# Substitutions in an antibody against a DUF2141 protein

The target is a DUF2141 domain-containing protein from Asticcacaulis, possibly one domain of it. Its site consists mostly of loops, bordered by strand and helix residues.

Target sequence: MLSLAAAALMFAAQPGTVTVQFTSLTPDKGTVMVQLCEAAEFSTFTCRRRQGIAVKGNTVTATFDNIPAGRYAVTAFQDENNDGRLARNLMGVPTEPWAFSGKPEFLMGPPSFDSVAIDVPATGKSLSLKMQK

Starting antibody Fv: VH: EVQLQQSGAELVKPGASVKLSCTASGFTLTSYNMHWVKQRPEQGLEWIGRIYPANGKTKYDPKFQGKATITADTSSNSAYLQLSSLTSEDTAVYYCSREVSFSYFDYWGQGTLVTVSA VL: DIQMTQSPSSLSASLGGKVTITCKASQDIRGDLAWYQHKPGKGPRLLIHYVKYLEPGIPSRFSGSGSGRDYSFSISNLEPEDIATYYCLQLLNGDTFGGGTKLEIK

The predicted pose of the binder on its target:
């Protein structure tokens, strides 16, 4: 159980900070485009807190500083061809890895903020998201 | 506050070239696809092309291949549209805009009028 | 290349009334469609993204719907400030505007 404790400590929260680890990326390809969204901006999917992180290996960590306590959503995709857009197949389904915080539901189009929101305390938040295809 | 400020009106002769600028404030250009759109007098909007400033990757409407060149300078937080071999058909207002998630344009510049006159 | 056919090209309506504008794509665009308002002397203004989602600050009297190739945009309870030209834009591939609809209030 020592390895589980070490992994938990690696992602320990820090005040005013949101840290998100993304796993199951396509190795060494493209850029993870990540956003930390407030409720008012989520429906546009254009959030002021954005980062692009070049992929080395199959895991990337994004850190957002100066984050007040509140409710936020994390959105991300791996832009494998570096065109700034999420790739889709002929059926409109994403073909690049993607992730949302929370428990996204897609039955009625894009997920709602409430379905993907996380609570960020003043003490900070750390989370790990497995990219989906 | 997000703003896109475009360069001033241009009066140019046929056969010349012109380079229009679009400077962003309130956000860092690097993270957003930037688009250029043409509107001829009393005509609709025509998409010209886009650039992803992080790596300079572009895409153009086939109608504008060879006519338009889109570039970006992340150090000045600006995107540019160069139009070559100008003709009267290039007389138009040119807009820059910012792409958001799902490929929509949420902020636009005020437009730059280019007039091509002998 | 994806063609967008927007109808009508112009229309005239009364204050307080309702208008509907349509866009038809040459192929399925899977809801990658936005609606813009354009007034002379200003840059276009995004009203609705992804078929039906209103931008912050846009009144609920604006609405959008549709799927596949066929999309609609409506303004209810028309106000004088709604005098403008309206465009659809598909962004699935090649980014194509509809031909525009000039709205006048009589």
């Amino acid at each position: 159980m020592l390895s589980l404790a070490a992994a938990a400590l690696m992602f320990a929260a820090q005040p005013g900070t949101v840290t998100v680890q993304f796993t199951s990326l396509t190795p060494d390809k493209g850029t993870v485009m990540v956003q930390l969204c407030e409720a008012a901006e989520f429906s546009t999917f254009t959030c002021r807190r954005r980062q692009g992180i070049a992929v080395k290996g199959n895991t990337v960590t994004a850190t957002f500083d100066n984050i007040p306590a509140g409710r936020y959503a994390v959105t991300a995709f791996q832009d494998e061809n570096n065109d700034g857009r999420l790739a889709r197949n002929l059926m409109g389904v994403p073909t690049e890895p993607w992730a949302f915080s929370g428990k996204p539901e897609f039955l009625m189009g894009p997920p709602s903020f409430d379905s993907v929101a996380i609570d960020v305390p003043a003490t900070g938040k750390s989370l790990s998201l497995k990219m989906q295809k | 506050e997000v703003q896109l400020q475009q360069s001033g009106a241009e009066l140019v002769k046929p056969g010349a070239s012109v380079k229009l600028s679009c400077t962003a404030s309130g956000f860092t250009l690097t993270s957003y696809n930037m688009h250029w759109v043409k509107q001829r007098p009393e005509q609709g909007l025509e998409w010209i092309g886009r650039i992803y400033p992080a790596n300079g990757k572009t895409k153009y409407d086939p109608k504008f291949q060879g006519k338009a060149t889109i570039t970006a300078d992340t150090s000045s937080n600006s995107a540019y549209l160069q139009l070559s071999s100008l003709t009267s058909e290039d007389t138009a207002v040119y807009y820059c805009s910012r792409e958001v998630s799902f490929s929509y344009f949420d902020y636009w510049g005020q437009g730059t009028l280019v007039t091509v006159s002998a | 290349d994806i063609q967008m056919t927007q109808s009508p090209s112009s229309l005239s309506a009364s204050l307080g009334g309702k208008v509907t504008i349509t866009c038809k794509a040459s192929q399925d665009i899977r809801g990658d469609l936005a609606w813009y308002q354009h007034k002379p002397g200003k840059g276009p203004r995004l009203l609705i993204h992804y078929v039906k989602y209103l931008e912050p600050g846009i009144p609920s009297r604006f609405s959008g719907s549709g799927s596949g190739r066929d999309y609609s945009f409506s303004i209810s309870n028309l106000e004088p400030e709604d005098i403008a030209t309206y465009y659809c834009l598909q962004l699935l591939n090649g980014d194509t505007f509809g031909g525009g609809t000039k709205l006048e209030i009589k």

All structures and outcomes here come from computation, with nothing measured. Antibody residues carry H: (heavy) or L: (light), numbered sequentially along each chain; target residues have no prefix.

Initially, H:Glu99 and L:Asp95 form salt bridges with Arg85, and L:Asp32 forms one with Arg88. CDR-H2 lies along Asn81 to Gly84, while CDR-H3 meets Phe45 and Thr46. Each mutant is compared with the parent, the best design so far.

## H:valine 100 to proline

Problem: What does proline do here in CDR-H3?

Solution: The mutant ranks higher and becomes the parent. Proline rests against Thr46, as valine does. H:Asn33 and H:Ser101 gain hydrogen bonds to the Gly84 backbone, and H:Ser101 reaches Phe77, while L:Arg30 stops packing against Leu90. Proline restricts the backbone, which may position its neighbours better.

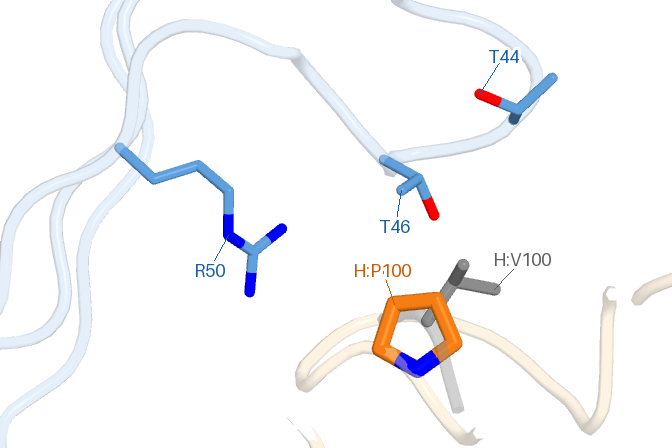
H:valine 100 (gray) to proline (orange), with target Thr44, Thr46 and Arg50 in blue. Throughout, dashed lines are the polar contacts of just the one model drawn; the text goes by what most predictions agree on, which may be fewer bonds.

## L:tyrosine 50 to phenylalanine

Problem: Does removing this CDR-L2 hydroxyl matter?

Solution: The ranking is about level, so the parent stays. The ring trades Pro110 for Met91, and L:Leu92 loses touch with Arg88. The hydroxyl seems dispensable in this parent.

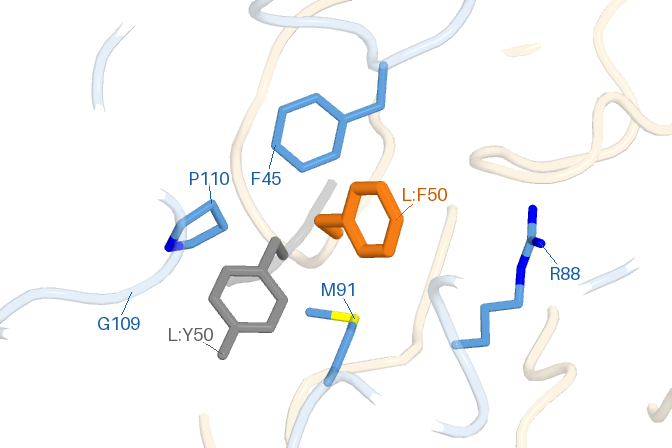
L:tyrosine 50 to phenylalanine, with Met91 and Pro110.

## H:phenylalanine 102 to glutamine

Problem: How does an amide compare with this CDR-H3 ring?

Solution: Glutamine ranks lower and is dropped. Phenylalanine nestles among Gln35, Phe45, Thr75, Ala76, Phe77 and Leu86, whereas the mutant cannot be placed reliably. A flexible, polar side chain probably suits this largely hydrophobic pocket poorly.

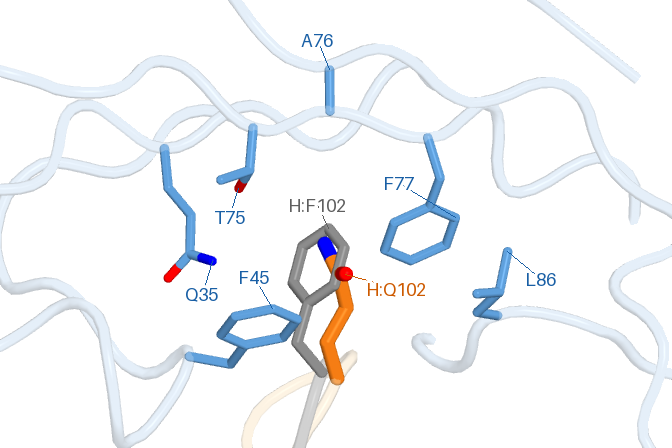
H:phenylalanine 102 to glutamine, with Phe45, Phe77 and Leu86.

## H:tyrosine 52 to tryptophan and H:aspartate 106 to tyrosine

Problem: What follows from enlarging both side chains?

Solution: The pair ranks far lower, and neither is kept. In the parent, H:Tyr52 lies against Asn82, Asp83 and Gly84, and H:Asp106 grazes Thr46. The mutant's binding mode is uncertain. Tryptophan might crowd the target loop, but either substitution could be responsible.

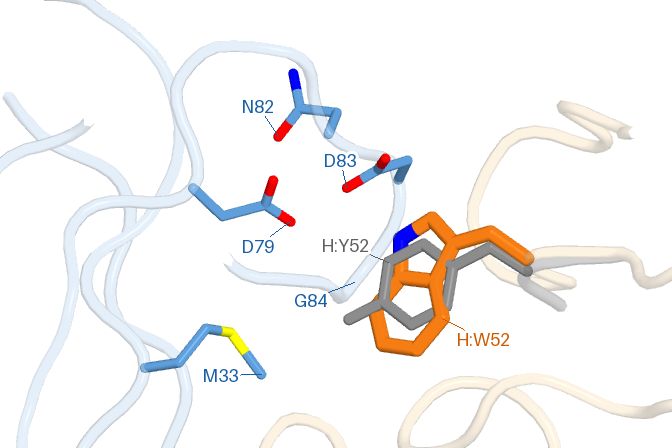
H:tyrosine 52 to tryptophan, with Asn82, Asp83 and Gly84.

## H:glutamate 99 to valine and L:arginine 30 to lysine

Problem: What if CDR-H3 loses an acid while CDR-L1 swaps basic residues?

Solution: This mutant ranks far lower and is set aside. Valine cannot reproduce the salt bridge from H:Glu99 to Arg85, while lysine replaces an arginine touching Gly92. The missing bridge is a plausible cause, but the substitutions are not separated and the new contacts are unresolved.

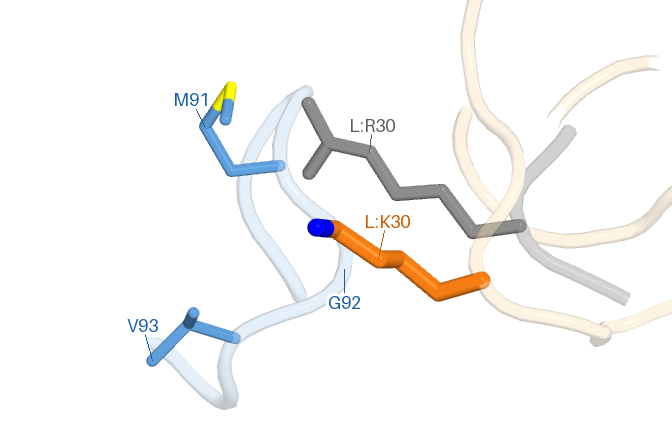
L:arginine 30 to lysine, with Met91, Gly92 and Val93.

## H:arginine 50 to proline

Problem: How does proline fare at the start of CDR-H2?

Solution: It ranks far lower, so arginine stays. H:Arg50 presses against Arg85 despite their like charges, yet replacing it leaves no dependable model of the complex. The packing may outweigh the repulsion, or proline may distort the antibody's backbone.

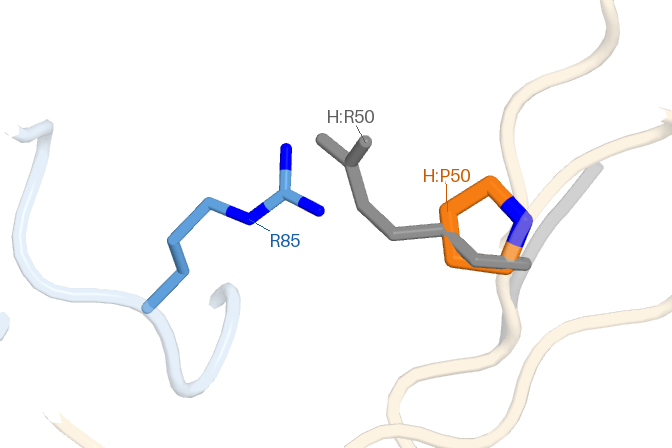
H:arginine 50 to proline, overlaid on the parent's pose beside Arg85.

## H:serine 101 to aspartate

Problem: What does another negative charge do in CDR-H3?

Solution: Aspartate ranks far lower and is discarded. Serine touches Phe77 and hydrogen bonds to the Gly84 backbone; the mutant's placement is unclear. A larger, charged group is probably costly to bury beside an aromatic ring.

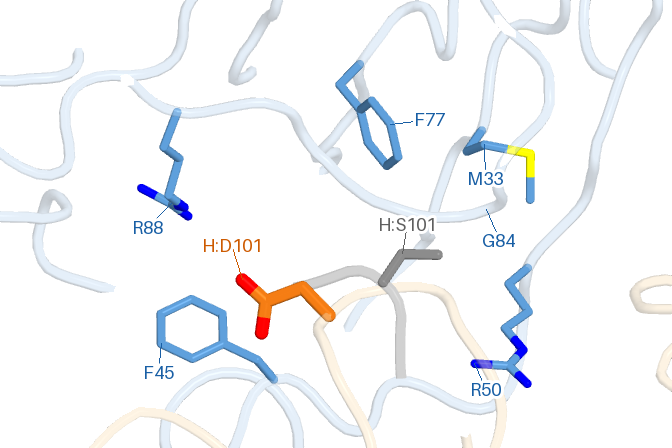
H:serine 101 to aspartate, with Arg50, Phe77 and Gly84.

## H:serine 31 to tyrosine and H:arginine 50 to tyrosine

Problem: How do tyrosines in CDR-H1 and CDR-H2 compare with the parent?

Solution: Together they rank far lower, and the parent stands. Beforehand, H:Ser31 brushes target Arg50 and H:Arg50 meets Arg85; afterwards, no trustworthy arrangement emerges. Losing H:Arg50 would fit the proline result, though either tyrosine could contribute.

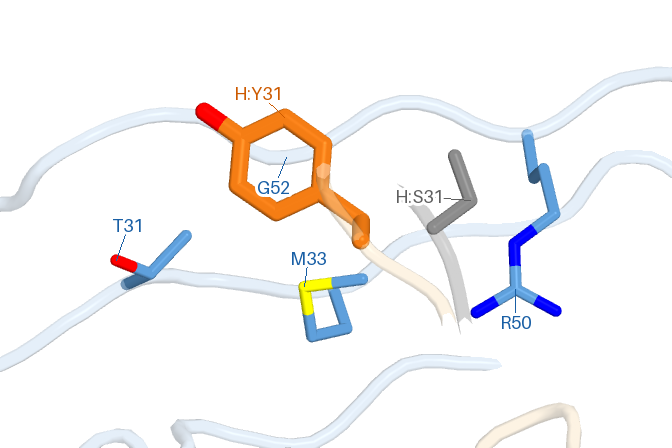
H:serine 31 to tyrosine, with target Met33, Arg50 and Gly52.

## H:serine 31 to leucine

Problem: What happens with leucine alone at this position?

Solution: Ranking higher, this mutant becomes the parent. Where serine only skims target Arg50, leucine packs against Met33, Arg50 and Gln51, and its backbone hydrogen bonds to Arg50. H:Ser101 also bonds to that arginine. The added nonpolar coverage apparently outweighs contacts lost elsewhere with Ala76, Thr44 and Pro110.

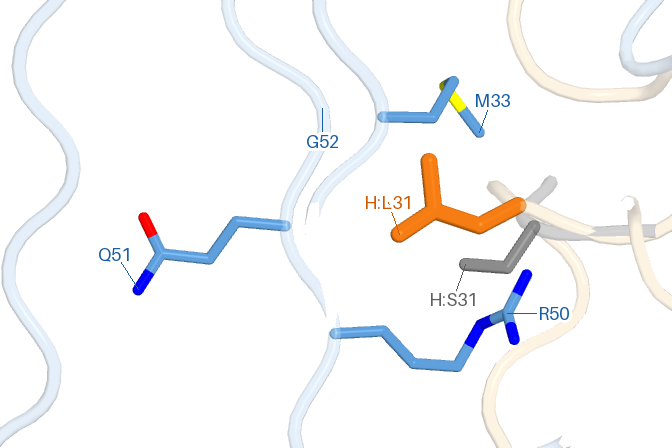
H:serine 31 to leucine, with target Met33, Arg50 and Gln51.

## H:proline 100 to tyrosine

Problem: How does a large aromatic compare with the adopted proline?

Solution: Tyrosine ranks lower, so proline remains. It keeps the Thr46 contact, adds Phe45 and Arg50, and hydrogen bonds to Gln35. However, H:Phe102 loses Phe77, and L:Tyr53 loses its bond to the Met108 backbone. Loop shape may matter more than extra local contact.

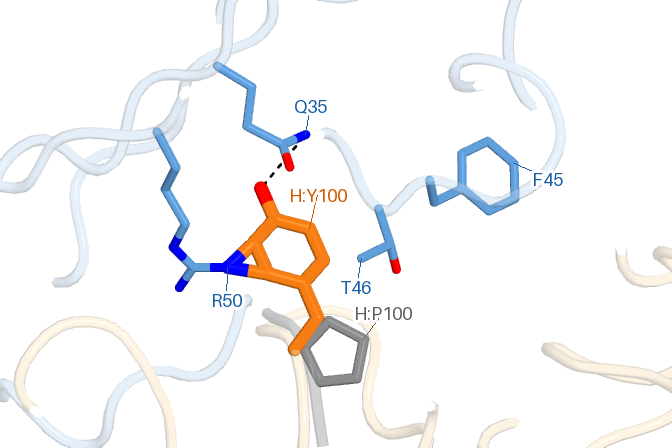
H:proline 100 to tyrosine, with Gln35, Phe45, Thr46 and Arg50.

## H:lysine 57 to asparagine

Problem: What does a shorter, neutral side chain change in CDR-H2?

Solution: The mutant ranks about the same and is not adopted. Lysine hydrogen bonds to the Asn81 backbone and touches Asp83; asparagine scarcely reaches Asn81 and Asn82. Contacts with Thr44 and Pro110 return while the Met108 bond disappears, so the changes may cancel.

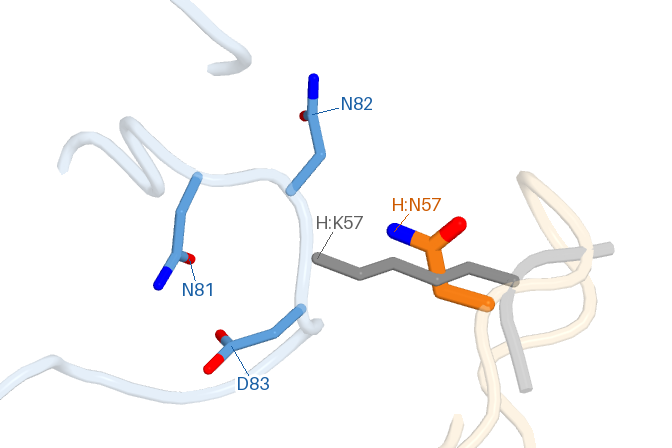
H:lysine 57 to asparagine, with Asn81, Asn82 and Asp83.

## H:arginine 50 to lysine and L:leucine 91 to glycine

Problem: What comes of pairing a charge-preserving swap with glycine in CDR-L3?

Solution: The combination ranks far lower and is dropped. Both original residues lean on Arg85, and the mutant has no convincing docked position. Disturbed packing around that arginine or a looser CDR-L3 could explain this; neither substitution is isolated.

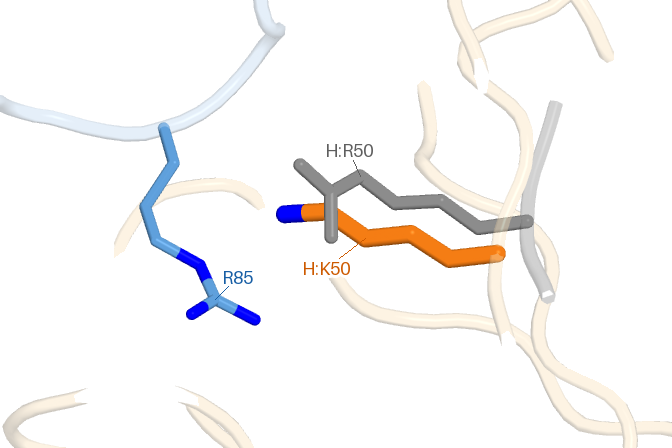
H:arginine 50 to lysine, with Arg85.

## L:arginine 30 to tryptophan and L:aspartate 32 to asparagine

Problem: What if these charged CDR-L1 residues both become neutral?

Solution: The mutant ranks far higher and is the new parent. Arginine only brushes Asn89, Leu90 and Gly92, whereas tryptophan settles against Met91, whose sulfur-bearing side chain suits aromatic rings. Asparagine replaces the Arg88 salt bridge with a hydrogen bond.

Elsewhere, H:Tyr104 gains hydrogen bonds to Thr46 and the Thr44 backbone, and H:Asn33 meets Arg85, which loses its bridge to L:Asp95. The benefit may reflect this wider adjustment, and the credit belongs to the pair.

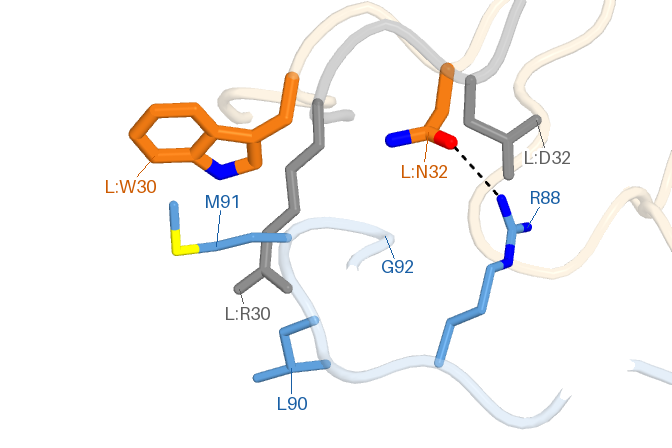
L:arginine 30 to tryptophan and L:aspartate 32 to asparagine, with Arg88 and Met91, the earlier antibody overlaid on the mutant's pose.

## H:glutamate 99 to aspartate and L:asparagine 32 to glycine

Problem: What is the effect of trimming both residues?

Solution: The pair ranks lower, leaving the parent in place. Aspartate keeps the Arg85 salt bridge without glutamate's packing, and glycine gives up the Arg88 hydrogen bond. The L:Leu91 backbone also loses Arg88. New bonds to target Gly84 and Arg50 apparently do not compensate, though each substitution's share is unknown.

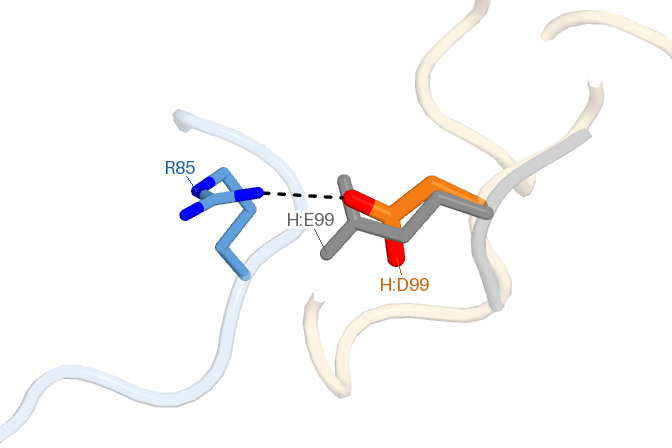
H:glutamate 99 to aspartate, with Arg85.

## The resulting design

The best design carries H:serine 31 to leucine, H:valine 100 to proline, L:arginine 30 to tryptophan and L:aspartate 32 to asparagine. It ranks far higher than the start, with a confidently predicted interface.

Final sequence: VH: EVQLQQSGAELVKPGASVKLSCTASGFTLTLYNMHWVKQRPEQGLEWIGRIYPANGKTKYDPKFQGKATITADTSSNSAYLQLSSLTSEDTAVYYCSREPSFSYFDYWGQGTLVTVSA VL: DIQMTQSPSSLSASLGGKVTITCKASQDIWGNLAWYQHKPGKGPRLLIHYVKYLEPGIPSRFSGSGSGRDYSFSISNLEPEDIATYYCLQLLNGDTFGGGTKLEIK

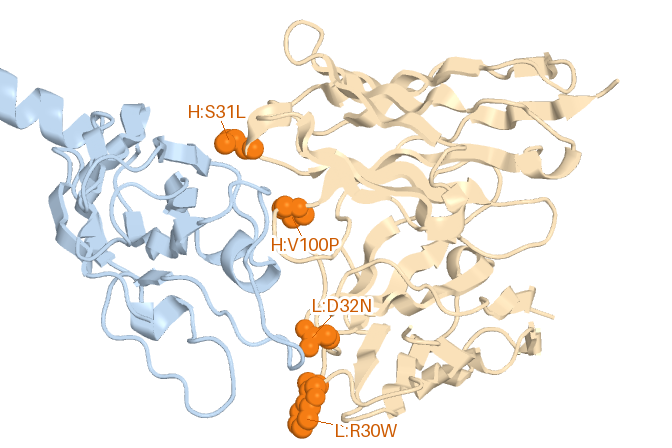
The final complex, with the target pale blue, the antibody pale orange and substituted side chains as orange spheres.

## What this target wants

The predictions favor a CDR-H3 with rigid H:Pro100, small, neutral H:Ser101 and aromatic H:Phe102 against Phe45, Phe77 and Leu86. They also favor hydrophobic H:Leu31 beside target Arg50 and Gln51, and L:Trp30 on Met91 paired with L:Asn32 bonding to Arg88.

Evidence for keeping acidic H:Glu99 and long H:Arg50 around Arg85, along with H:Tyr52 and L:Leu91, is less direct, coming mostly from paired substitutions. L:Tyr50 and H:Lys57 tolerate the replacements tried. The predictions argue against glutamine at H:102, aspartate at H:101, tyrosine at H:100 and proline at H:50.